# A nanobody against a Commensalibacter tRNA-binding protein

Target, a tRNA-binding protein from Commensalibacter, possibly one domain of it: MANPSPSFSFDIRAGTIIDATANSSLGSYLLKVNFGSIIGIRTCVLHTAPHIRAESLLEKHVCAIINFPEYKKNIKTLNTILLCMPDTHGHYVPIQPDHCIPNGGSLFS

Starting binder, a 123-residue nanobody: QVQLVETGGGLVQAGGSLRLSCVASGGEFRIIFPGWFRQAPGKERDFVAGINVKTGNTYYQDSVKGRFTISRDNAKNTVYLQMNSLKPEDTAVYYCKANITDSDRYRPIDSVWGRGTLVTVSS

A model of the two together, with the target as the first chain:
């Protein structure tokens, strides 16, 4: 998929949720995620079931694409996509590292 | 029903200091992760500082690190923002926000916001 053009890959980083603002009418949170001092704090959307409490999200370690093309959602310009998987009820669950990873840590192999 | 009231805003010269207070009142509640946001003219409301009341960890927007300090008085259910070395670009309406949990079955409906307090920093 990525081979016939100049190399482009998603830049995936670990970060820590430091704020969650509920929007119950949309079933979502606007998250502030700290990706360290170089990348800074980014805004991510988490689409989740209304039964998830904001306090269960705070200080969670998550992974996100930080080089997504800019787009607007509500009056915010976003360029960061939180990596999630659906659970058995179809609710999106953020992917988390098993261990504490420094904010801004890169995905690699 | 929970209400947040900010005080301490005003006009200050560049290099000066202000201390904002946010007092929570109105029934049974538990504030989990209070924080401060600000909205400058023509800009979106954006994060300034937050504190995790359980762990004591604090978080700051890079532009305010070293100048602003968030703190909480557990006995008074009050959150403070000490703002030092103020710059004209700090001019904004400052909002207190809290994620509230009650003893009900599952989720908070929305975050709770204060009405805002204006901070003007003159050059």
């Amino acid at each position: 998929m990525a081979n016939p053009s100049p190399s482009f890959s998603f830049d995936i980083r670990a970060g820590t949720i430091i704020d969650a603002t509920a929007n119950s009418s949309l079933g979502s949170y606007l998250l502030k995620v700290n990706f360290g001092s170089i990348i800074g704090i980014r805004t991510c959307v988490l689409h989740t079931a209304p039964h998830i409490r904001a306090e269960s999200l705070l200080e969670k370690h998550v992974c996100a694409i930080i080089n997504f093309p800019e787009y607007k959602k509500n009056i915010k310009t976003l360029n960061t996509i939180l990596l999630c998987m659906p659970d058995t009820h179809g609710h999106y669950v953020p992917i988390q590292p098993d261990h504490c990873i420094p904010n801004g840590g890169s995905l690699f192999s | 029903q929970v209400q947040l009231v900010e005080t301490g805003g005003g006009l200050v010269q560049a290099g000066g200091s202000l201390r904002l207070s946010c007092v929570a009142s109105g029934g049974e509640f538990r504030i989990i992760f209070p924080g401060w946001f600000r909205q400058a003219p023509g800009k979106e409301r954006d994060f300034v500082a937050g504190i995790n009341v359980k762990t004591g960890n604090t978080y700051y927007q890079d532009s305010v690190k070293g100048r602003f300090t968030i703190s909480r008085d557990n006995a008074k259910n009050t959150v403070y923002l000490q703002m030092n070395s103020l710059k004209p670009e700090d001019t904004a309406v400052y909002y207190c926000k809290a994620n509230i949990t009650d003893s009900d079955r599952y989720r908070p409906i929305d975050s709770v916001w204060g009405r805002g307090t204006l901070v003007t920093v003159s050059s």

Numbering is sequential along each chain, without antibody conventions. All structures and outcomes here are a model's predictions, unverified by experiment.

The target site included a strand carrying Ile18, Asp19, Ala20, Thr21 and Ala22, and a loop and helix running from His51 to Glu59. The binder's CDR1 lay against target Glu55 and Leu58, its CDR2 surrounded target Glu59, and its CDR3 reached both strand and loop. Each mutant was built on, and compared with, the incumbent, the best design to that point.

## Threonine 101 to phenylalanine, proline 108 to methionine

This mutant probably bound the target less well than the starting design. In CDR3, Thr101 had grazed target Arg53, whereas phenylalanine found no lasting partner. Pro108 had lightly touched target Tyr29 and Ala54; methionine instead lay against target Arg53 and hydrogen-bonded to it through the backbone. The binder shifted, losing contacts with target Glu55, Ala20 and His51, which may have outweighed that gain.

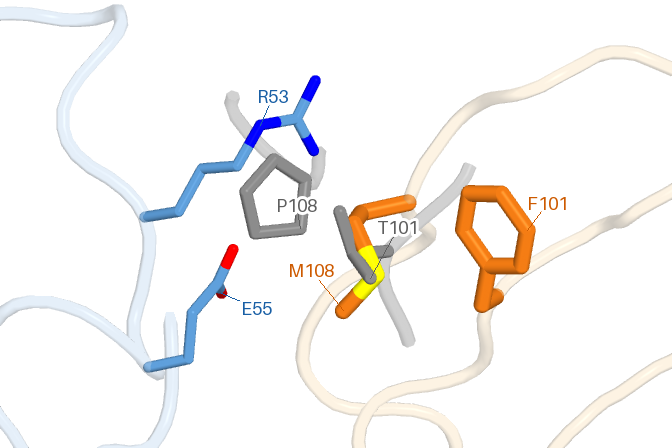
Proline 108 to methionine and threonine 101 to phenylalanine near target Arg53 and Glu55, with the old binder laid onto the new pose, old side chains gray, new ones orange and target residues blue. These views use one predicted model apiece and draw its polar contacts as dashes; the discussion ignores those that don't recur across predictions.

## Tyrosine 59 to asparagine, tyrosine 106 to tryptophan, isoleucine 109 to threonine

The prediction was a regression from the incumbent. Tyr59 in CDR2 had touched target Ile18 and Glu59 and hydrogen-bonded to the latter; the shorter asparagine kept only Ile18. In CDR3, position 106 exchanged packing against target His51 for a backbone hydrogen bond to target Arg53, while 109 stayed peripheral. Losing tyrosine's reach to the glutamate was one plausible cost.

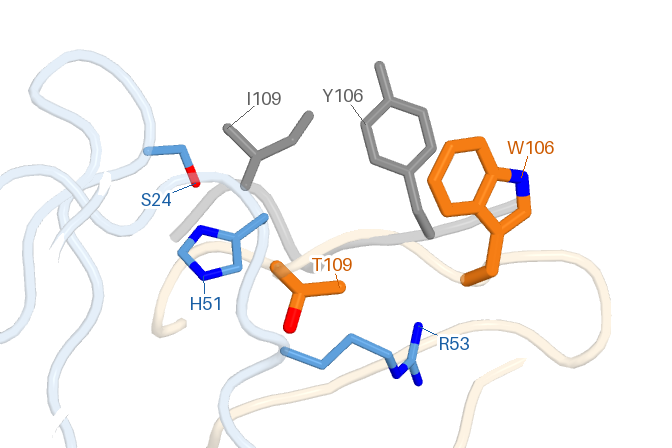
Tyrosine 106 to tryptophan and isoleucine 109 to threonine, with target Ser24, His51 and Arg53.

## Asparagine 57 to arginine, lysine 97 to asparagine

With these replacements, the complex was expected to be far less stable. Asn57 in CDR2 had hydrogen-bonded to target Glu59. Lys97 in CDR3 had formed a salt bridge with target Asp19 and hydrogen bonds to target Thr21 and the Ala20 backbone. The mutant could not be placed reliably, so its contacts were unknown, but asparagine lacks both the length and the charge that lysine had used.

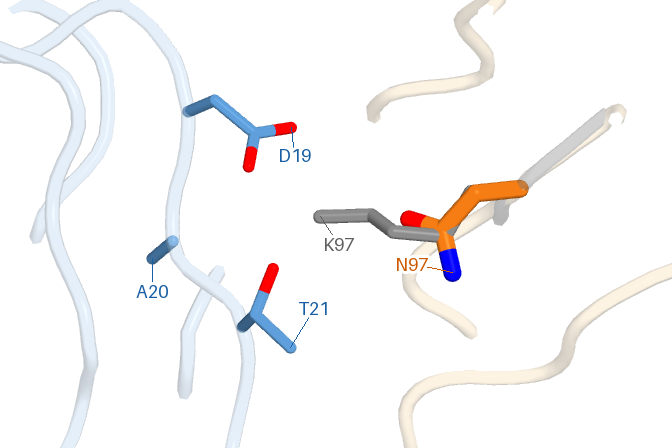
Lysine 97 to asparagine, laid onto the earlier pose beside target Asp19, Ala20 and Thr21.

## Lysine 97 to leucine, tyrosine 106 to tryptophan, arginine 107 to threonine

Affinity probably sank far below the incumbent's, and no dependable pose emerged. Binder Tyr106 had rested against target His51, and Arg107 had only skirted target Pro50 and Ile52. Leucine at 97 was the likeliest culprit, since a hydrocarbon side chain can neither pair with a carboxylate nor donate hydrogen bonds.

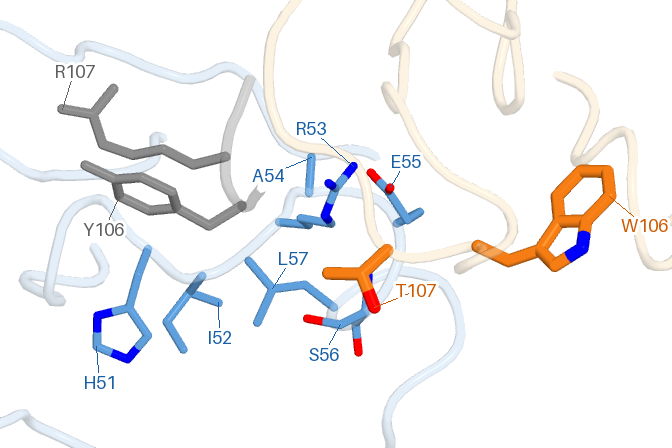
Tyrosine 106 to tryptophan and arginine 107 to threonine, laid onto the earlier pose beside target His51 through Leu57.

## Isoleucine 32 to tyrosine, serine 111 to methionine

Engagement with the target was likely to be severely impaired. Ile32 in CDR1 had leaned on target Glu55, and Ser111 in CDR3 had hydrogen-bonded to the backbone of target Ala22. Both replacements added bulk, and methionine removed the serine hydroxyl. Either might have upset the fit, but the pose was too uncertain to tell.

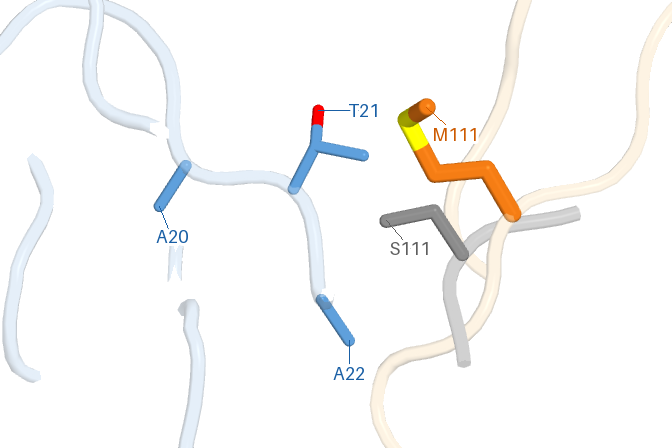
Serine 111 to methionine beside target Ala20, Thr21 and Ala22.

## Lysine 97 to proline, aspartate 110 to glutamate

This mutant probably bound far worse, and its position on the target was unresolved. Binder Asp110 had made only glancing contact with target Ala22 and Ser24, and glutamate kept its charge. Proline was the more drastic change, removing the amino group that had engaged target Asp19 and constraining the backbone at the base of CDR3.

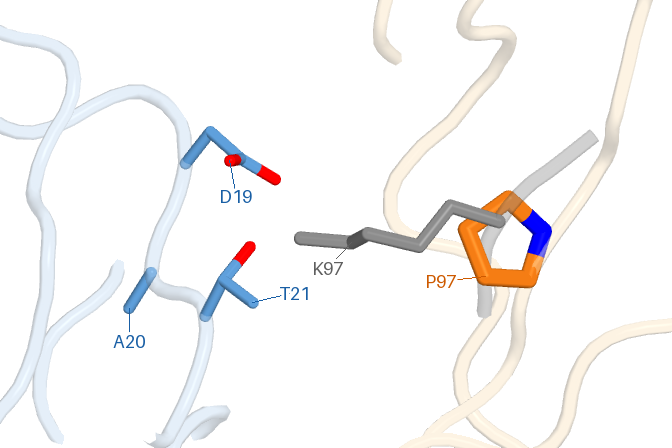
Lysine 97 to proline beside target Asp19, Ala20 and Thr21.

## Phenylalanine 33 to asparagine, lysine 97 to tyrosine, arginine 105 to glutamate

The model indicated a large regression and offered no trustworthy pose. Phe33 in CDR1 had covered target Leu58, a nonpolar partner ill suited to asparagine, while binder Arg105 had merely brushed target Arg53. Tyrosine at 97 could not supply a positive charge. Every replacement of Lys97 had accompanied a large predicted loss, suggesting that the lysine mattered, although none was tested alone.

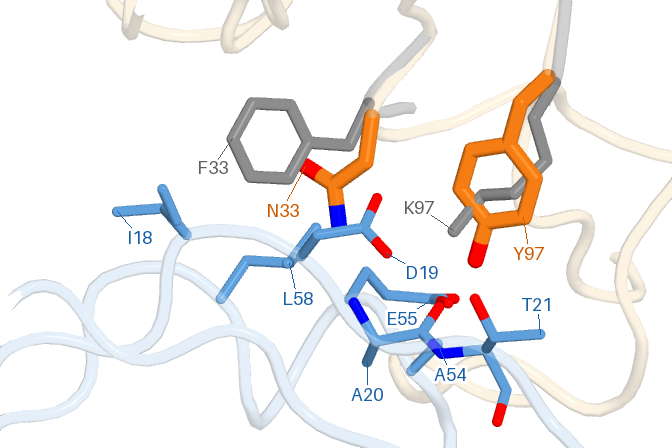
Lysine 97 to tyrosine and phenylalanine 33 to asparagine, laid onto the earlier pose near target Asp19, Thr21 and Leu58.

## Asparagine 57 to glutamate, serine 111 to asparagine

The resulting complex was predicted to be much less stable, with no well-defined arrangement. Glutamate put a negative charge where binder Asn57 had hydrogen-bonded to target Glu59, inviting repulsion. Asparagine at 111 remained polar but may have been too large for the serine's close approach to the target backbone at Ala22.

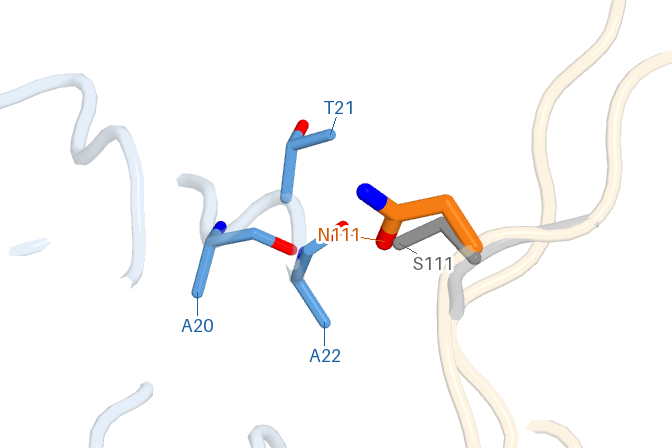
Serine 111 to asparagine, laid onto the earlier pose beside target Ala20, Thr21 and Ala22.

## Tyrosine 59 to methionine, proline 108 to tryptophan

Predicted affinity fell well below the incumbent's, and the mutant had no credible placement. Methionine could not reproduce the hydrogen bond from binder Tyr59 to target Glu59. Tryptophan put a large ring where binder Pro108 had just touched target Tyr29 and Ala54, and may also have changed the shape of CDR3.

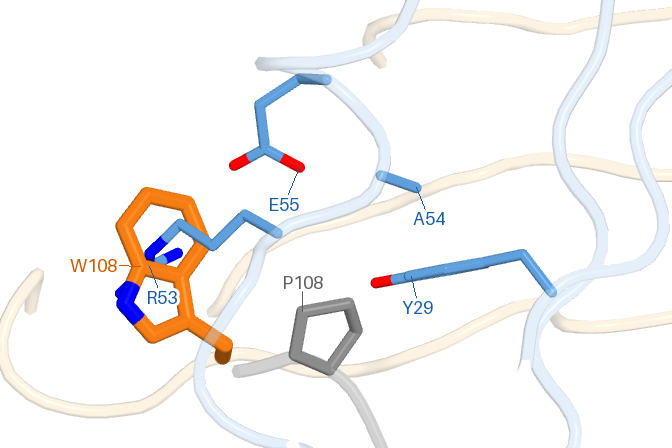
Proline 108 to tryptophan, laid onto the earlier pose near target Tyr29, Arg53, Ala54 and Glu55.

## Asparagine 52 to serine, threonine 101 to alanine

Engagement was likely to be enhanced, and this mutant became the incumbent. Serine in CDR2 kept the hydrogen bond to target Glu59 without asparagine's additional packing. Position 101 stayed marginal, now near target Glu55 instead of Arg53.

The binder shifted, bringing its Ile32 against target Leu58 and its Phe33 and Thr55 against target Glu59. Binder Phe47 lost target Asp19, and binder Tyr106 lost target His51. The smaller side chains may have allowed a closer fit, though neither could be credited alone.

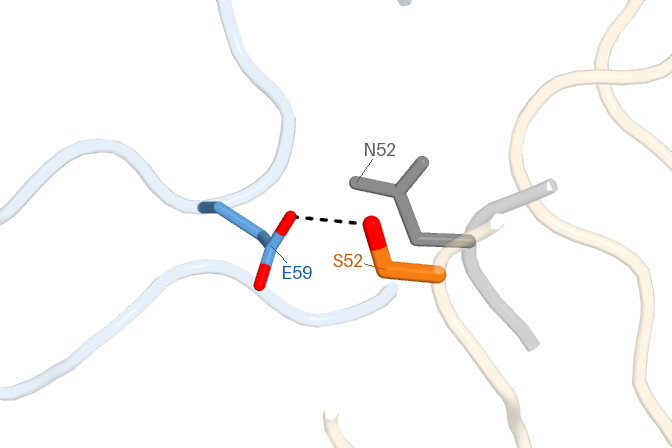
Asparagine 52 to serine beside target Glu59.

## Isoleucine 32 to valine, asparagine 99 to leucine

This mutant probably bound far worse than the new incumbent. The shorter valine kept target Glu55 but lost Leu58. In CDR3, leucine retained target Leu58 but gave up asparagine's contact with target Ala54 and its hydrogen bond to the Ala20 backbone. The pose shifted, binder Asp110 lost its hydrogen bond to target Tyr29, and binder Arg30 came near the like-charged target Arg53. Lost bonds and repulsion could both have contributed.

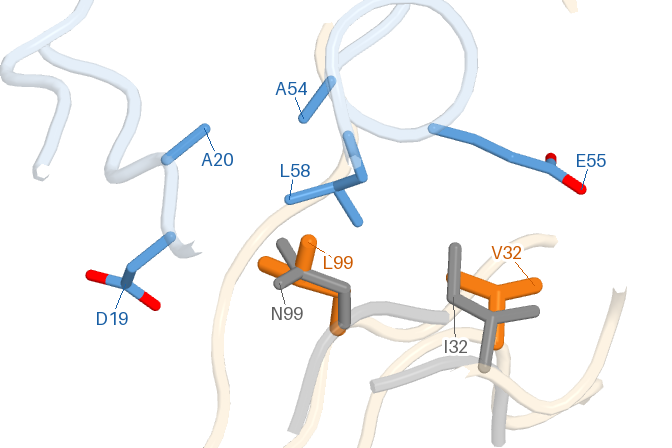
Asparagine 99 to leucine and isoleucine 32 to valine, with target Asp19, Ala20, Ala54, Glu55 and Leu58.

## Phenylalanine 33 to methionine, arginine 105 to proline

The prediction was an improvement, and both replacements were carried forward. Methionine kept phenylalanine's contacts with target Leu58 and Glu59, though not Ile18. Proline lost the backbone hydrogen bond that Arg105 had by then made to target Arg53, while binder Pro108 gained contact with that residue. The contacts did not readily explain the gain; proline may have helped by stiffening CDR3 or removing a positive charge near the target's arginine.

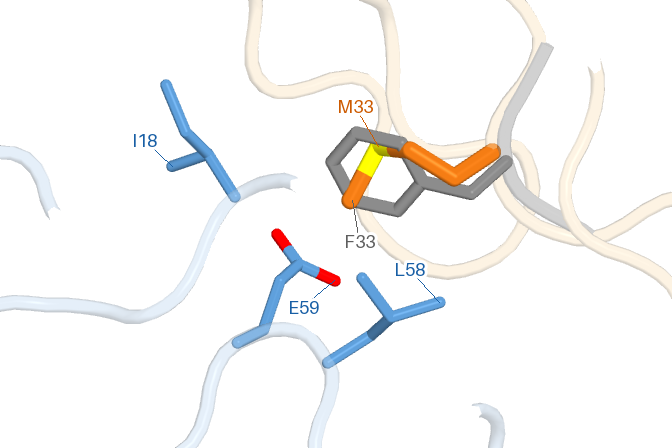
Phenylalanine 33 to methionine, with target Ile18, Leu58 and Glu59.

## Proline 34 to leucine, aspartate 102 to proline, arginine 107 to serine

The complex was expected to be more stable, and this mutant became the incumbent. None of the three old residues had held a persistent target contact, nor did Leu34 in CDR1. In CDR3, Pro102 now rested against target Ala54, and Ser107 lightly touched target Tyr29 and Ala54.

Binder Pro105 came to lie against target Arg53 and made a backbone-to-backbone hydrogen bond with target Ala54, while binder Asn99 switched its hydrogen bond from target Ala20 to Asp19. Binder Pro108 lost target Arg53, and binder Asp110 lost its bond to target Tyr29. A more rigid loop, better seated on the helix, was a reasonable interpretation.

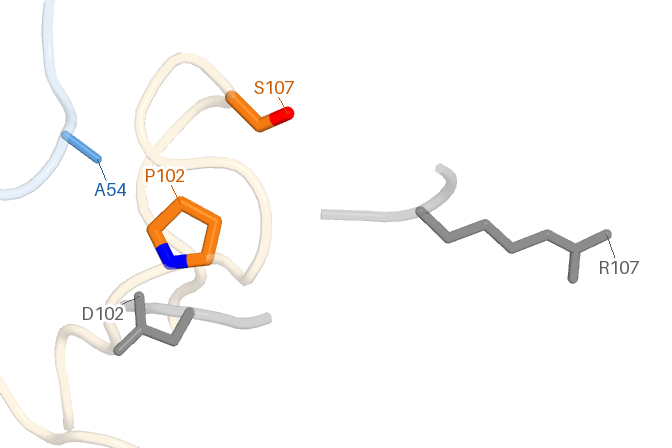
Aspartate 102 to proline and arginine 107 to serine near target Ala54, with the old binder laid onto the new pose.

## Arginine 30 to histidine, serine 52 to asparagine, proline 102 to phenylalanine

Affinity probably dropped far below the incumbent's. Arg30 in CDR1 had formed a salt bridge with target Glu55, which the shorter, mostly neutral histidine did not maintain. Phenylalanine lost proline's contact with target Ala54, and binder Pro108 left target Tyr29. The restored Asn52 still hydrogen-bonded to target Glu59, so the lost contacts offered the more direct explanation.

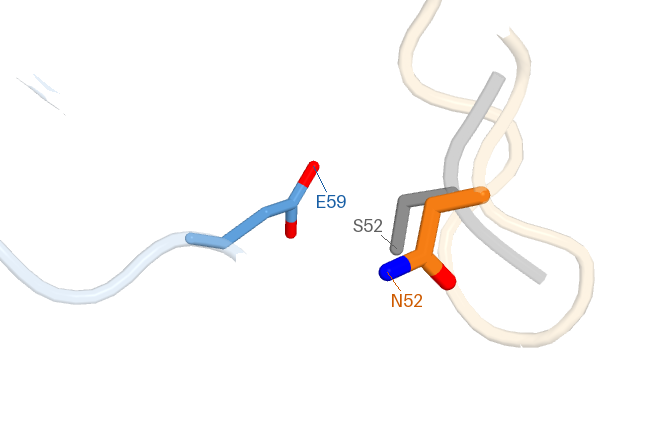
Serine 52 to asparagine beside target Glu59.

## Isoleucine 32 to tyrosine, serine 52 to arginine, proline 108 to lysine

Engagement was predicted to be greatly impaired, and no reliable pose was found. Binder Ile32 had fitted against target Glu55 and Leu58, Ser52 had bonded to target Glu59, and Pro108 had met target Tyr29. All three replacements were larger, so crowding was plausible despite arginine's complementary charge.

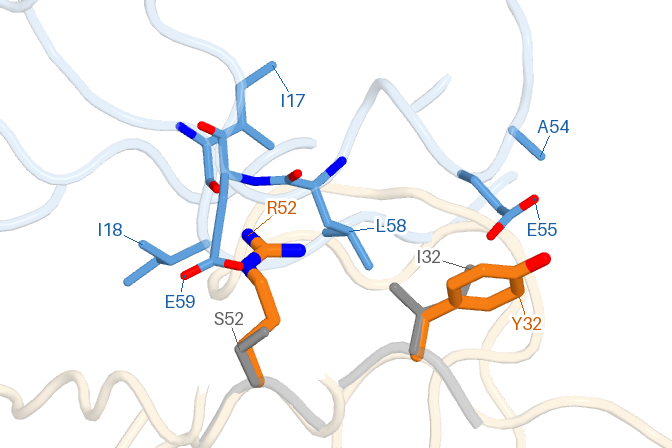
Isoleucine 32 to tyrosine and serine 52 to arginine, laid onto the earlier pose near target Ile18, Glu55, Leu58 and Glu59.

## Isoleucine 32 to leucine, tyrosine 59 to arginine

This mutant probably bound far worse. Leucine retained target Glu55 and Leu58, and arginine retained target Ile18 and Glu59, turning tyrosine's hydrogen bond to the glutamate into a salt bridge. These contacts did not explain the loss. Arginine's flexibility, the cost of stripping water from its charge, or leucine's different branching might have been responsible.

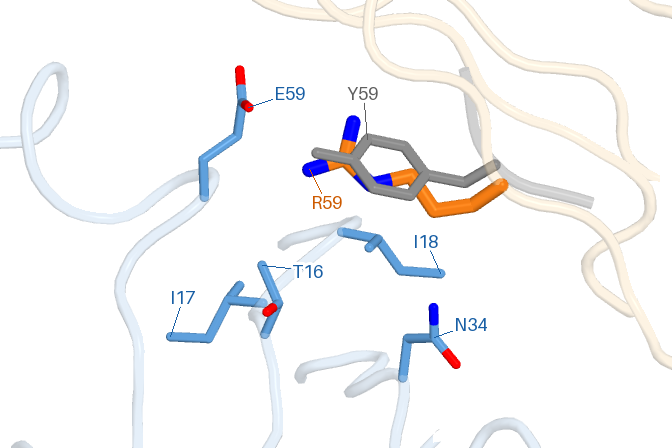
Tyrosine 59 to arginine near target Ile18, Asn34 and Glu59.

## The final design and what the target favors

The best design, predicted to bind far better than the start: QVQLVETGGGLVQAGGSLRLSCVASGGEFRIIMLGWFRQAPGKERDFVAGISVKTGNTYYQDSVKGRFTISRDNAKNTVYLQMNSLKPEDTAVYYCKANIAPSDPYSPIDSVWGRGTLVTVSS

It carried Met33, Leu34, Ser52, Ala101, Pro102, Pro105 and Ser107, and its interface was modelled with confidence.

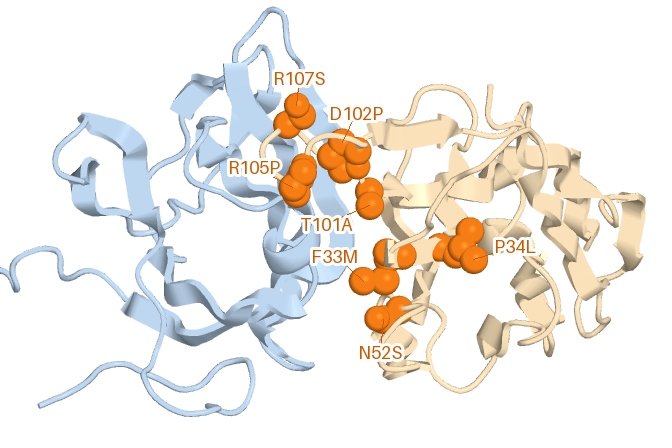
The final complex, with the target pale blue, the binder pale orange and side chains that differ from the start as orange spheres.

Because replacements always came in groups, preferences at single positions remain inferences. On the target strand, the predictions favor lysine at binder 97 to engage Asp19, Ala20 and Thr21, supported by polar Asn99 and small Ser111. Around target Glu59 they favor neutral hydrogen-bond donors: binder Ser52, Thr55, Asn57 and Tyr59, whose ring also met target Ile18.

Along the target helix, the predictions favor binder Arg30 opposite Glu55, nonpolar Ile32 and Met33 against Leu58, and a proline-rich CDR3 beside Arg53, Ala54 and Tyr29. The binder's framework added Phe47 against target Ile18 and Ile41 and a salt bridge from Glu44 to target Lys76, neither of them varied.

The predictions argue against replacing binder Lys97, Ile32 or Tyr59, enlarging positions 108 or 111, or placing charged side chains at 52, 57 or 59, even those opposite in charge to the target's glutamate.